Side-chain changes in a minibinder designed against SixA

The target is SixA, a phosphohistidine phosphatase from Gammaproteobacteria. The site comprises one face of a helix and a nearby loop toward the C-terminus. All structures and binding outcomes described here are computational predictions, not measurements.

Target sequence: MLIYLVRHGIADRRALSDPERELTPVGVAQNRCVVEKLFLQSPALTKGVVSPYERARQTAADFGLTFPNLEFEVSDLITPNGDPYAIMNFMDENQQHNLIMISHNPLLSKLLSLLVDGTIETARQINTSTVVCILMDVVAPGCGEVKYILEP

Starting binder, 94 residues: NDDDDEDDDSEEGRERRIKRKLLRFFRGSSKKLKDLLNADDDSPENLEKSIIEFYHVDSYFSKLIKMKADIPEEDKKLYRELKRRVDAKIKASQ

The target helix presents Y85, M88, N89 and D92, with Q95 just beyond, and the loop runs from D137 to C143. The binder's second helix lies against the loop, while its third spans both elements. Each trial mutates the template, meaning the best design so far, and is compared with it. Mutations always refer to the binder.

Trial 1 combines I18W and L22G in the second helix. I18 rests against target D137 and V138, and L22 grazes V138, A140 and C143. The modelled interface deteriorates sharply, and the template stays. No reliable binding arrangement emerges. Tryptophan may crowd the loop, while glycine removes a nonpolar side chain and tends to destabilize helices.

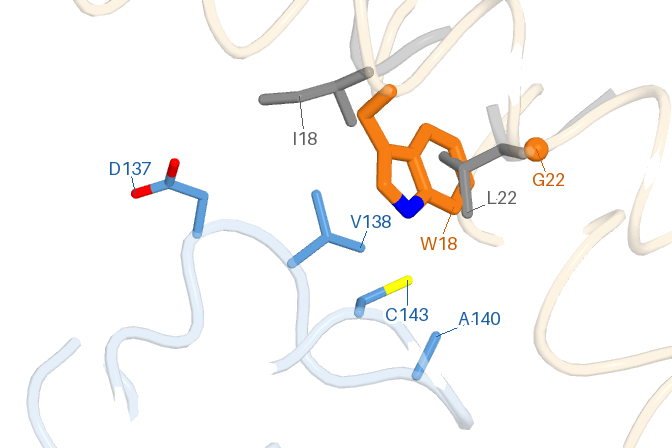
I18W and L22G near target D137, V138, A140 and C143, with old side chains gray, new ones orange and target residues blue. Here and below, any dashes link polar atoms that lie close in one sampled model; only those that persist from model to model count as bonds in the text.

Trial 2 makes Y55F, I65V and K66E in the third helix. Y55 lies against target Y85 and hydrogen-bonds to N89, I65 has no consistent contact, and K66 brushes Q95. Predicted binding is essentially unchanged, so none is kept. F55 still meets Y85 without the hydrogen bond, while V65 and E66 make no steady contact. The hydroxyl may be dispensable, although opposing effects could be cancelling.

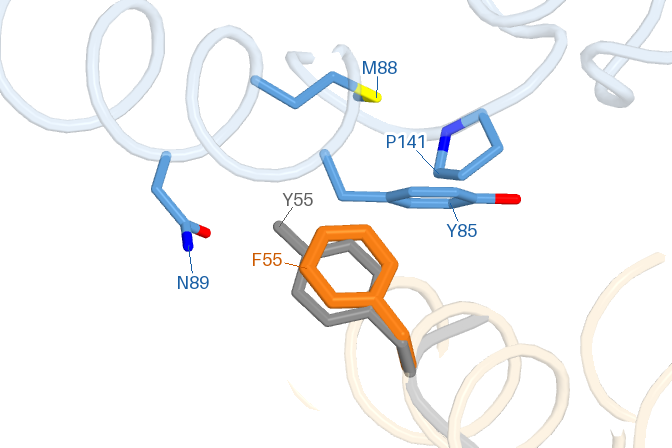
Y55F with target Y85, M88, N89 and P141.

Trial 3 pairs F25Y with K66Q. F25, in the second helix, sits on target G142 and C143, and K66 only skims Q95. The predicted effect is positive, and both mutations enter the template. Y25 and Q66 touch the same residues as their predecessors, so the contacts do not explain the gain.

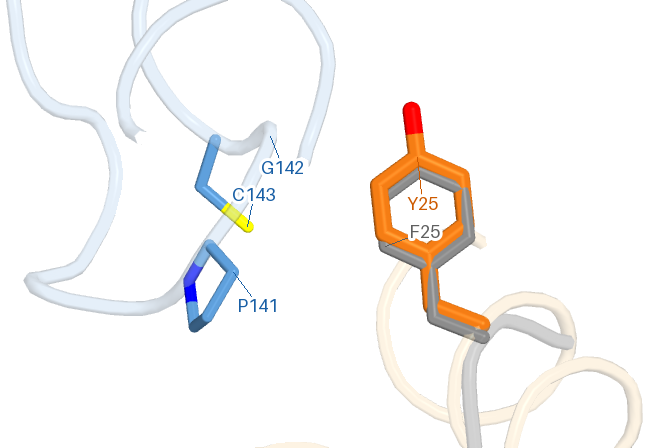
F25Y with target P141, G142 and C143.

Trial 4 introduces Y55L and Y60R. Y55 engages target Y85 and N89, while Y60, also in the third helix, covers A140 and P141 and hydrogen-bonds to the P141 backbone. Predicted binding is much weaker, and both are discarded. The binder has no dependable placement. Aromatic rings pack well against proline and other rings, and losing either one could be responsible.

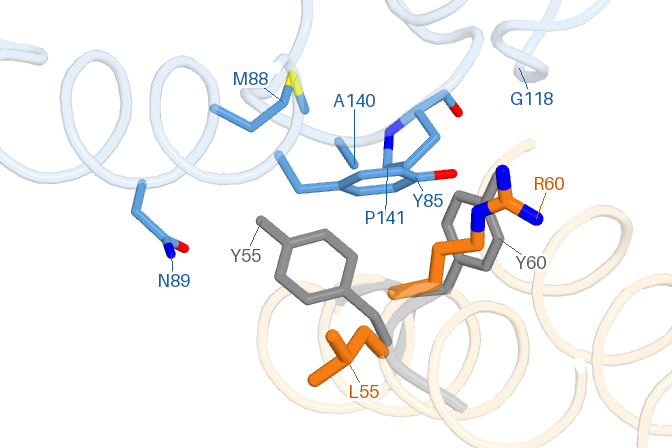
Y60R and Y55L overlaid on the template's pose, with target Y85, M88, N89, G118, A140 and P141.

Trial 5 couples I52V with Y60R. I52, in the third helix, leans on target Y85, and Y60 lies over A140 and P141. The modelled interaction gets far weaker, leaving the template as it is. The complex is again uncertain. Flexible, charged arginine is probably a poor match for this nonpolar patch, though the shorter valine may also reach Y85 less well.

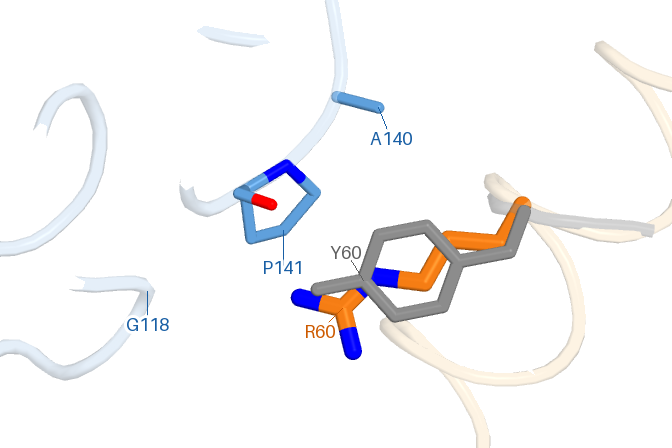
Y60R overlaid on the template's pose, with target G118, A140 and P141.

Trial 6 applies R14Y, K21R and Y60R. In the second helix, R14 has no steady partner and K21 touches target C143; Y60 contacts A140 and P141. The predicted effect is strongly negative, and the set is dropped. No trustworthy complex results. Y60R is common to trials 4 through 6, making it the likeliest cause, though none isolates it.

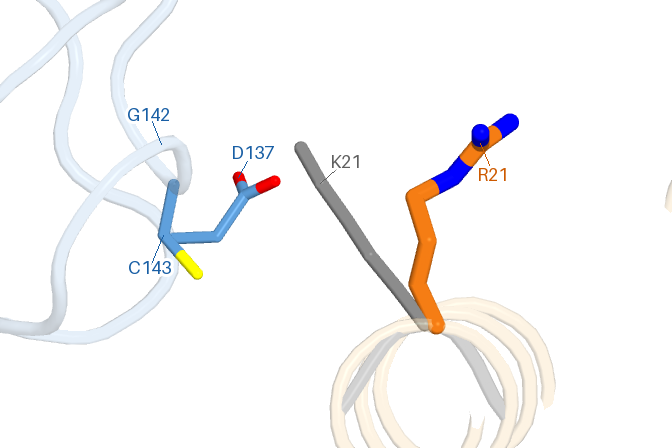
K21R overlaid on the template's pose, with target D137, G142 and C143.

Trial 7 makes Y55F alone, removing the hydroxyl from a ring that contacts target Y85 and hydrogen-bonds to N89. The modelled interface improves, and F55 is carried forward. The ring now packs against M88 and N89 as well as Y85, suggesting that a snug nonpolar fit is worth more here than the hydrogen bond. The neutral result of trial 2 may reflect its accompanying mutations or its earlier template.

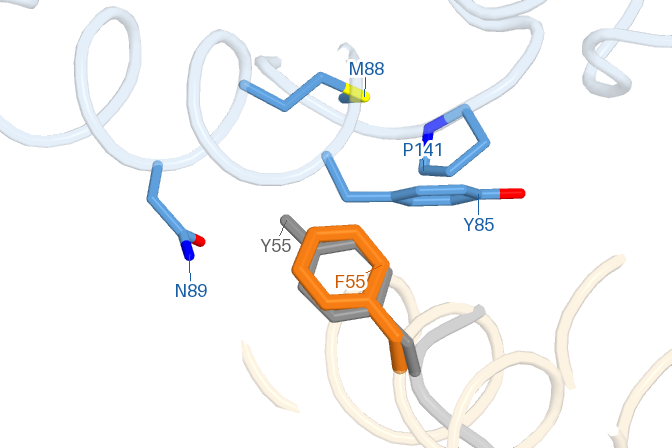
Y55F with target Y85, M88, N89 and P141.

Trial 8 brings together N1S at the N-terminus, E12A in the second helix and I51K in the third. None of the old residues consistently touches the target. Predicted binding is stronger, and all three join the template. The new residues make no steady contact either, leaving the gain unexplained by the interface. An effect on the binder's own fold is possible, since alanine favors helices.

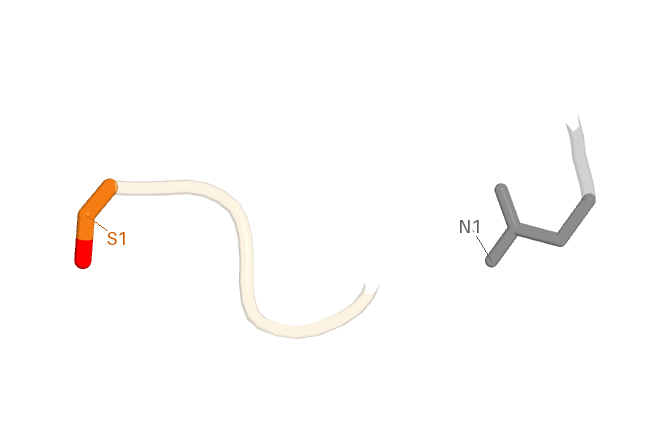
N1S with the earlier binder overlaid on the variant's pose and no target residue close enough to draw.

Trial 9 comprises Y25L, N38D and K63Y. Y25 rests on target G142, and N38 has no regular contact. K63, in the third helix, forms a salt bridge with D92 and lies along V138 and V139. The modelled interaction gets stronger, and this variant becomes the template. Y63 hydrogen-bonds to D92, Q95 and the V139 backbone while packing against V138, V139 and A140. L25 only grazes P141 and C143, and D38 has no steady partner. Elsewhere, binder F55 gains P141, H56 gains a hydrogen bond to Y85, and I18 loses V138. Tyrosine plausibly helps by offering a ring to the loop and a hydroxyl to polar neighbors, but its contribution is not isolated.

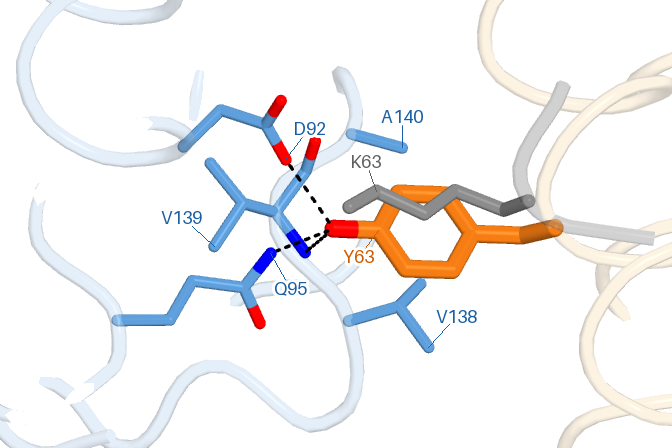
K63Y with target D92, Q95, V138, V139 and A140.

Trial 10 combines R14L, K21Q and F55L. In this template, R14 forms a salt bridge with target D137, K21 hydrogen-bonds to the G142 backbone, and F55 contacts Y85, M88, N89 and P141. The modelled interface deteriorates severely, so nothing is retained. The binder's position becomes uncertain. Leucine cannot pair with D137 or reproduce a flat ring, and glutamine is shorter than lysine; any of these differences might matter.

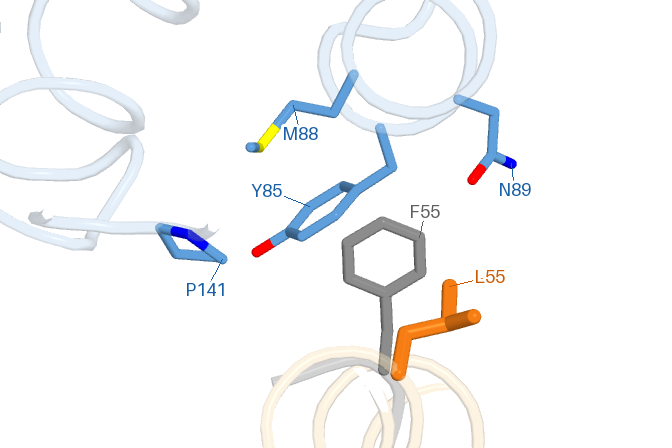
F55L overlaid on the template's pose, with target Y85, M88, N89 and P141.

Trial 11 makes L22W, I52M and F55L. L22 sits against target V138, I52 against Y85, and F55 between the target helix and P141. Predicted binding is far weaker, and the template stands. No convincing complex forms in the model. All three replacements are hydrophobic, which suggests that shape matters as well as nonpolar character.

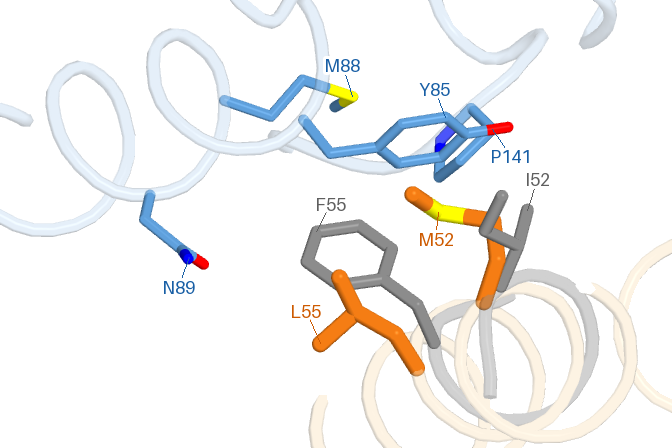
F55L and I52M overlaid on the template's pose, with target Y85, M88, N89 and P141.

Trial 12 introduces R14Q, L22E and S59D. R14 pairs with target D137, L22 touches V138, and S59, in the third helix, lightly contacts A140 and P141. The predicted effect is heavily negative, and all are set aside. The docking is unreliable. Removing a positive charge near D137 and placing carboxylates beside nonpolar loop residues could each be costly.

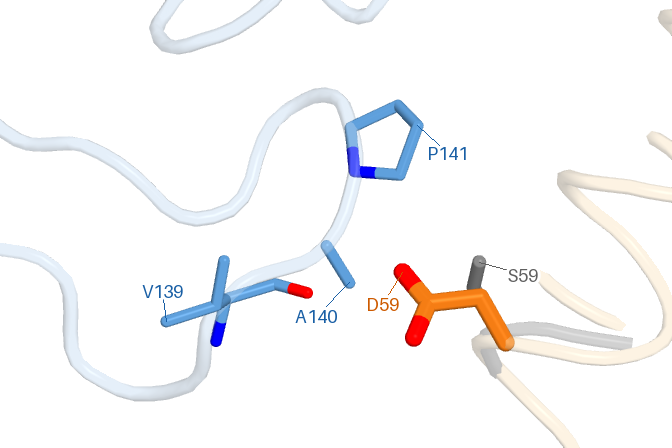
S59D overlaid on the template's pose, with target V139, A140 and P141.

Trial 13 makes the single mutation I18F, where isoleucine rests on target D137. The modelled interaction gets much weaker, so I18 stays. F18 reaches V138 and C143 in addition to D137, but binder L22 loses its hold on V138. The ring may disturb the fit of the second helix against the loop, showing that broader contact by one residue need not help the whole.

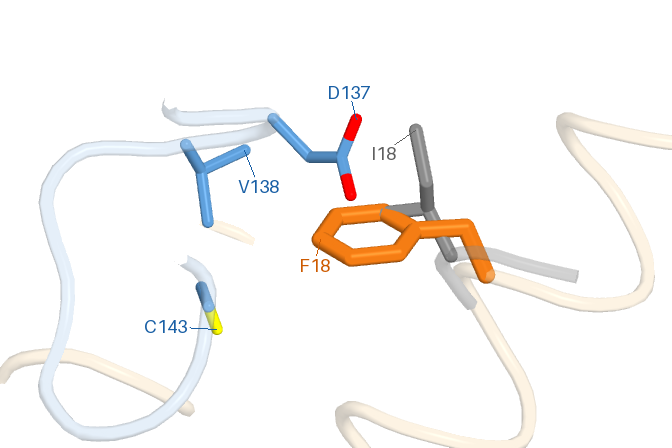
I18F with target D137, V138 and C143.

Trial 14 applies I18A, F55M and Y63W. I18 meets target D137, F55 packs around Y85, M88, N89 and P141, and Y63 links D92 and Q95 to the loop. Predicted binding is considerably weaker, and none is adopted. The model yields no dependable arrangement. Alanine offers less surface, methionine lacks a ring, and tryptophan adds bulk without tyrosine's hydroxyl, so several causes are plausible.

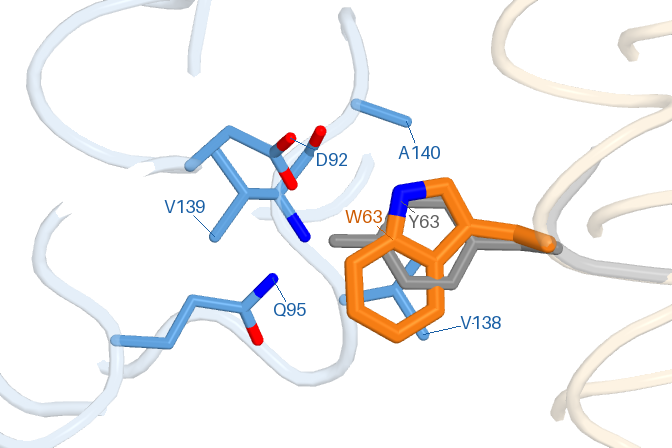
Y63W overlaid on the template's pose, with target D92, Q95, V138, V139 and A140.

Trial 15 groups L22W, F55Q and S59N. L22 contacts target V138, F55 spans the target helix and P141, and S59 skims A140 and P141. The modelled interface deteriorates greatly, and the template is kept. The binder cannot be placed with confidence. Polar glutamine probably suits the F55 site poorly, and the larger residues at 22 and 59 may crowd the loop.

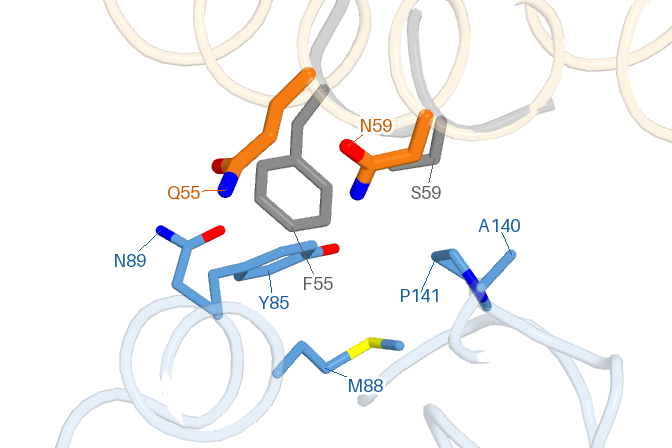
F55Q and S59N overlaid on the template's pose, with target Y85, M88, N89, A140 and P141.

Trial 16 makes L25R, I52V and Y60W. L25 brushes target P141 and C143, I52 touches Y85, and Y60 covers A140 and P141 while bonding to the latter's backbone. The predicted effect is sharply negative, and the mutations are dropped. No reliable complex is obtained. An aromatic ring alone may not suffice at 60, although the added charge at 25 and the shortening at 52 confound that reading.

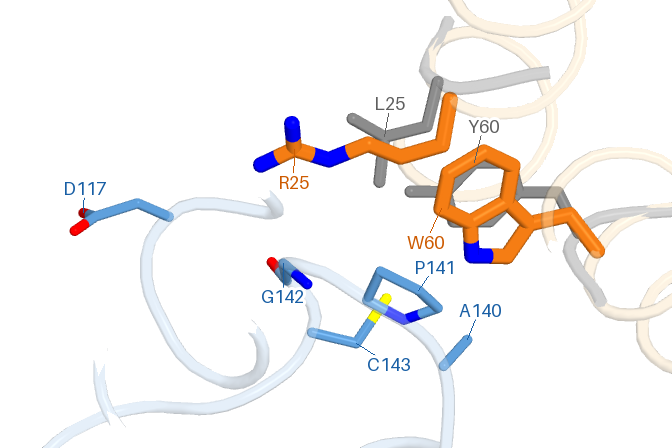
Y60W and L25R overlaid on the template's pose, with target D117, A140, P141, G142 and C143.

Trial 17 makes Y60L alone, replacing the tyrosine that lies on target A140 and P141 and hydrogen-bonds to the P141 backbone. Predicted binding is much weaker, and Y60 remains. This one change leaves the binder without a well-defined placement. Together with the arginine and tryptophan variants, it suggests that the site needs tyrosine's ring shape, its hydroxyl, or both.

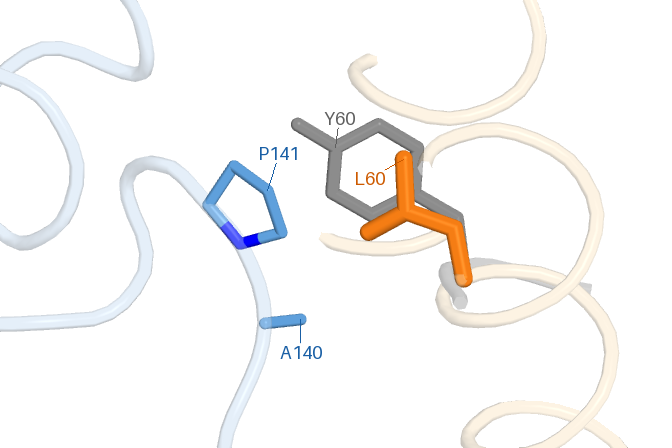
Y60L overlaid on the template's pose, with target A140 and P141.

Trial 18 combines I18V, K21R and Y63L. I18 touches target D137, K21 bonds to the G142 backbone, and Y63 engages D92, Q95 and V138 through A140. The modelled interaction gets far weaker, and the template is unchanged. V18 contacts D137 and V138, and R21 preserves the backbone bond, but L63 retains only V138. Binder L22 also loses V138, and F55 loses M88 and N89. Loss of the Y63 hydrogen bonds is a likely contributor, though it is not separated from the other changes.

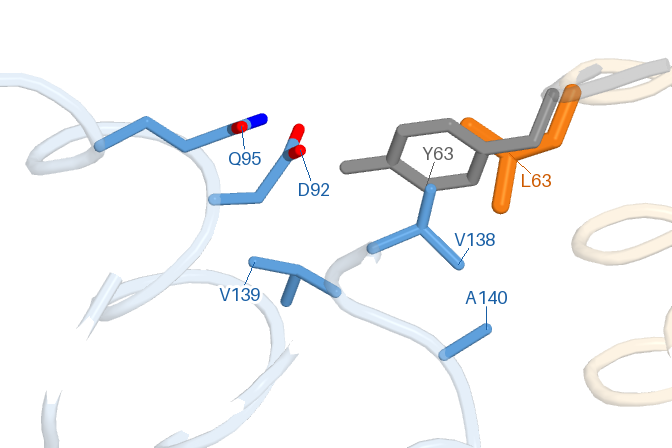
Y63L with target D92, Q95, V138, V139 and A140.

The best design overall comes from trial 9 and differs from the start by N1S, E12A, F25L, N38D, I51K, Y55F, K63Y and K66Q. Its interface is modelled with confidence, and its predicted binding is far stronger than that of the starting binder.

Final binder: SDDDDEDDDSEAGRERRIKRKLLRLFRGSSKKLKDLLDADDDSPENLEKSKIEFFHVDSYFSYLIQMKADIPEEDKKLYRELKRRVDAKIKASQ

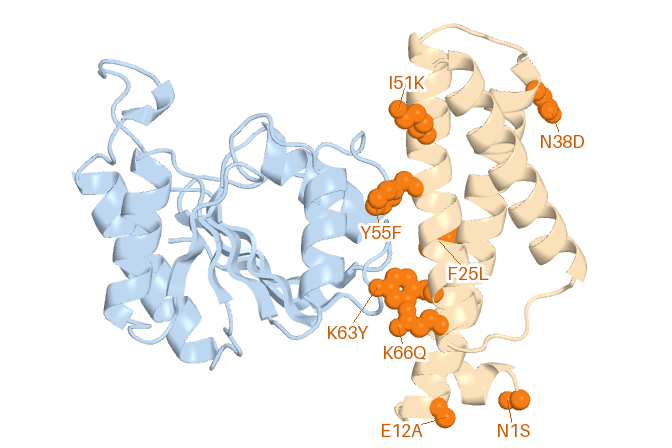
The final complex, with the target pale blue, the binder pale orange and side chains that differ from the start as orange spheres.

The predictions favor a binder whose third helix presents aromatic residues to both the target helix and the loop. Single mutations support phenylalanine over tyrosine at 55, against target Y85, M88, N89 and P141, and tyrosine over leucine at 60, against A140 and P141. Tyrosine at 63, joining D92 and Q95 to the loop, is supported only by combined mutations. Binder I52 and H56 complete the contact with Y85. On the second helix, the favored design has medium-sized aliphatic residues at 18 and 22, arginine at 14 to pair with target D137, and lysine at 21 to reach the G142 backbone. The predictions argue most directly against phenylalanine at 18 and leucine at 60. With less certainty, they also disfavor other replacements of Y60 or Y63, nonaromatic residues at 55, tryptophan, glycine or glutamate at 22, and larger polar residues at 59.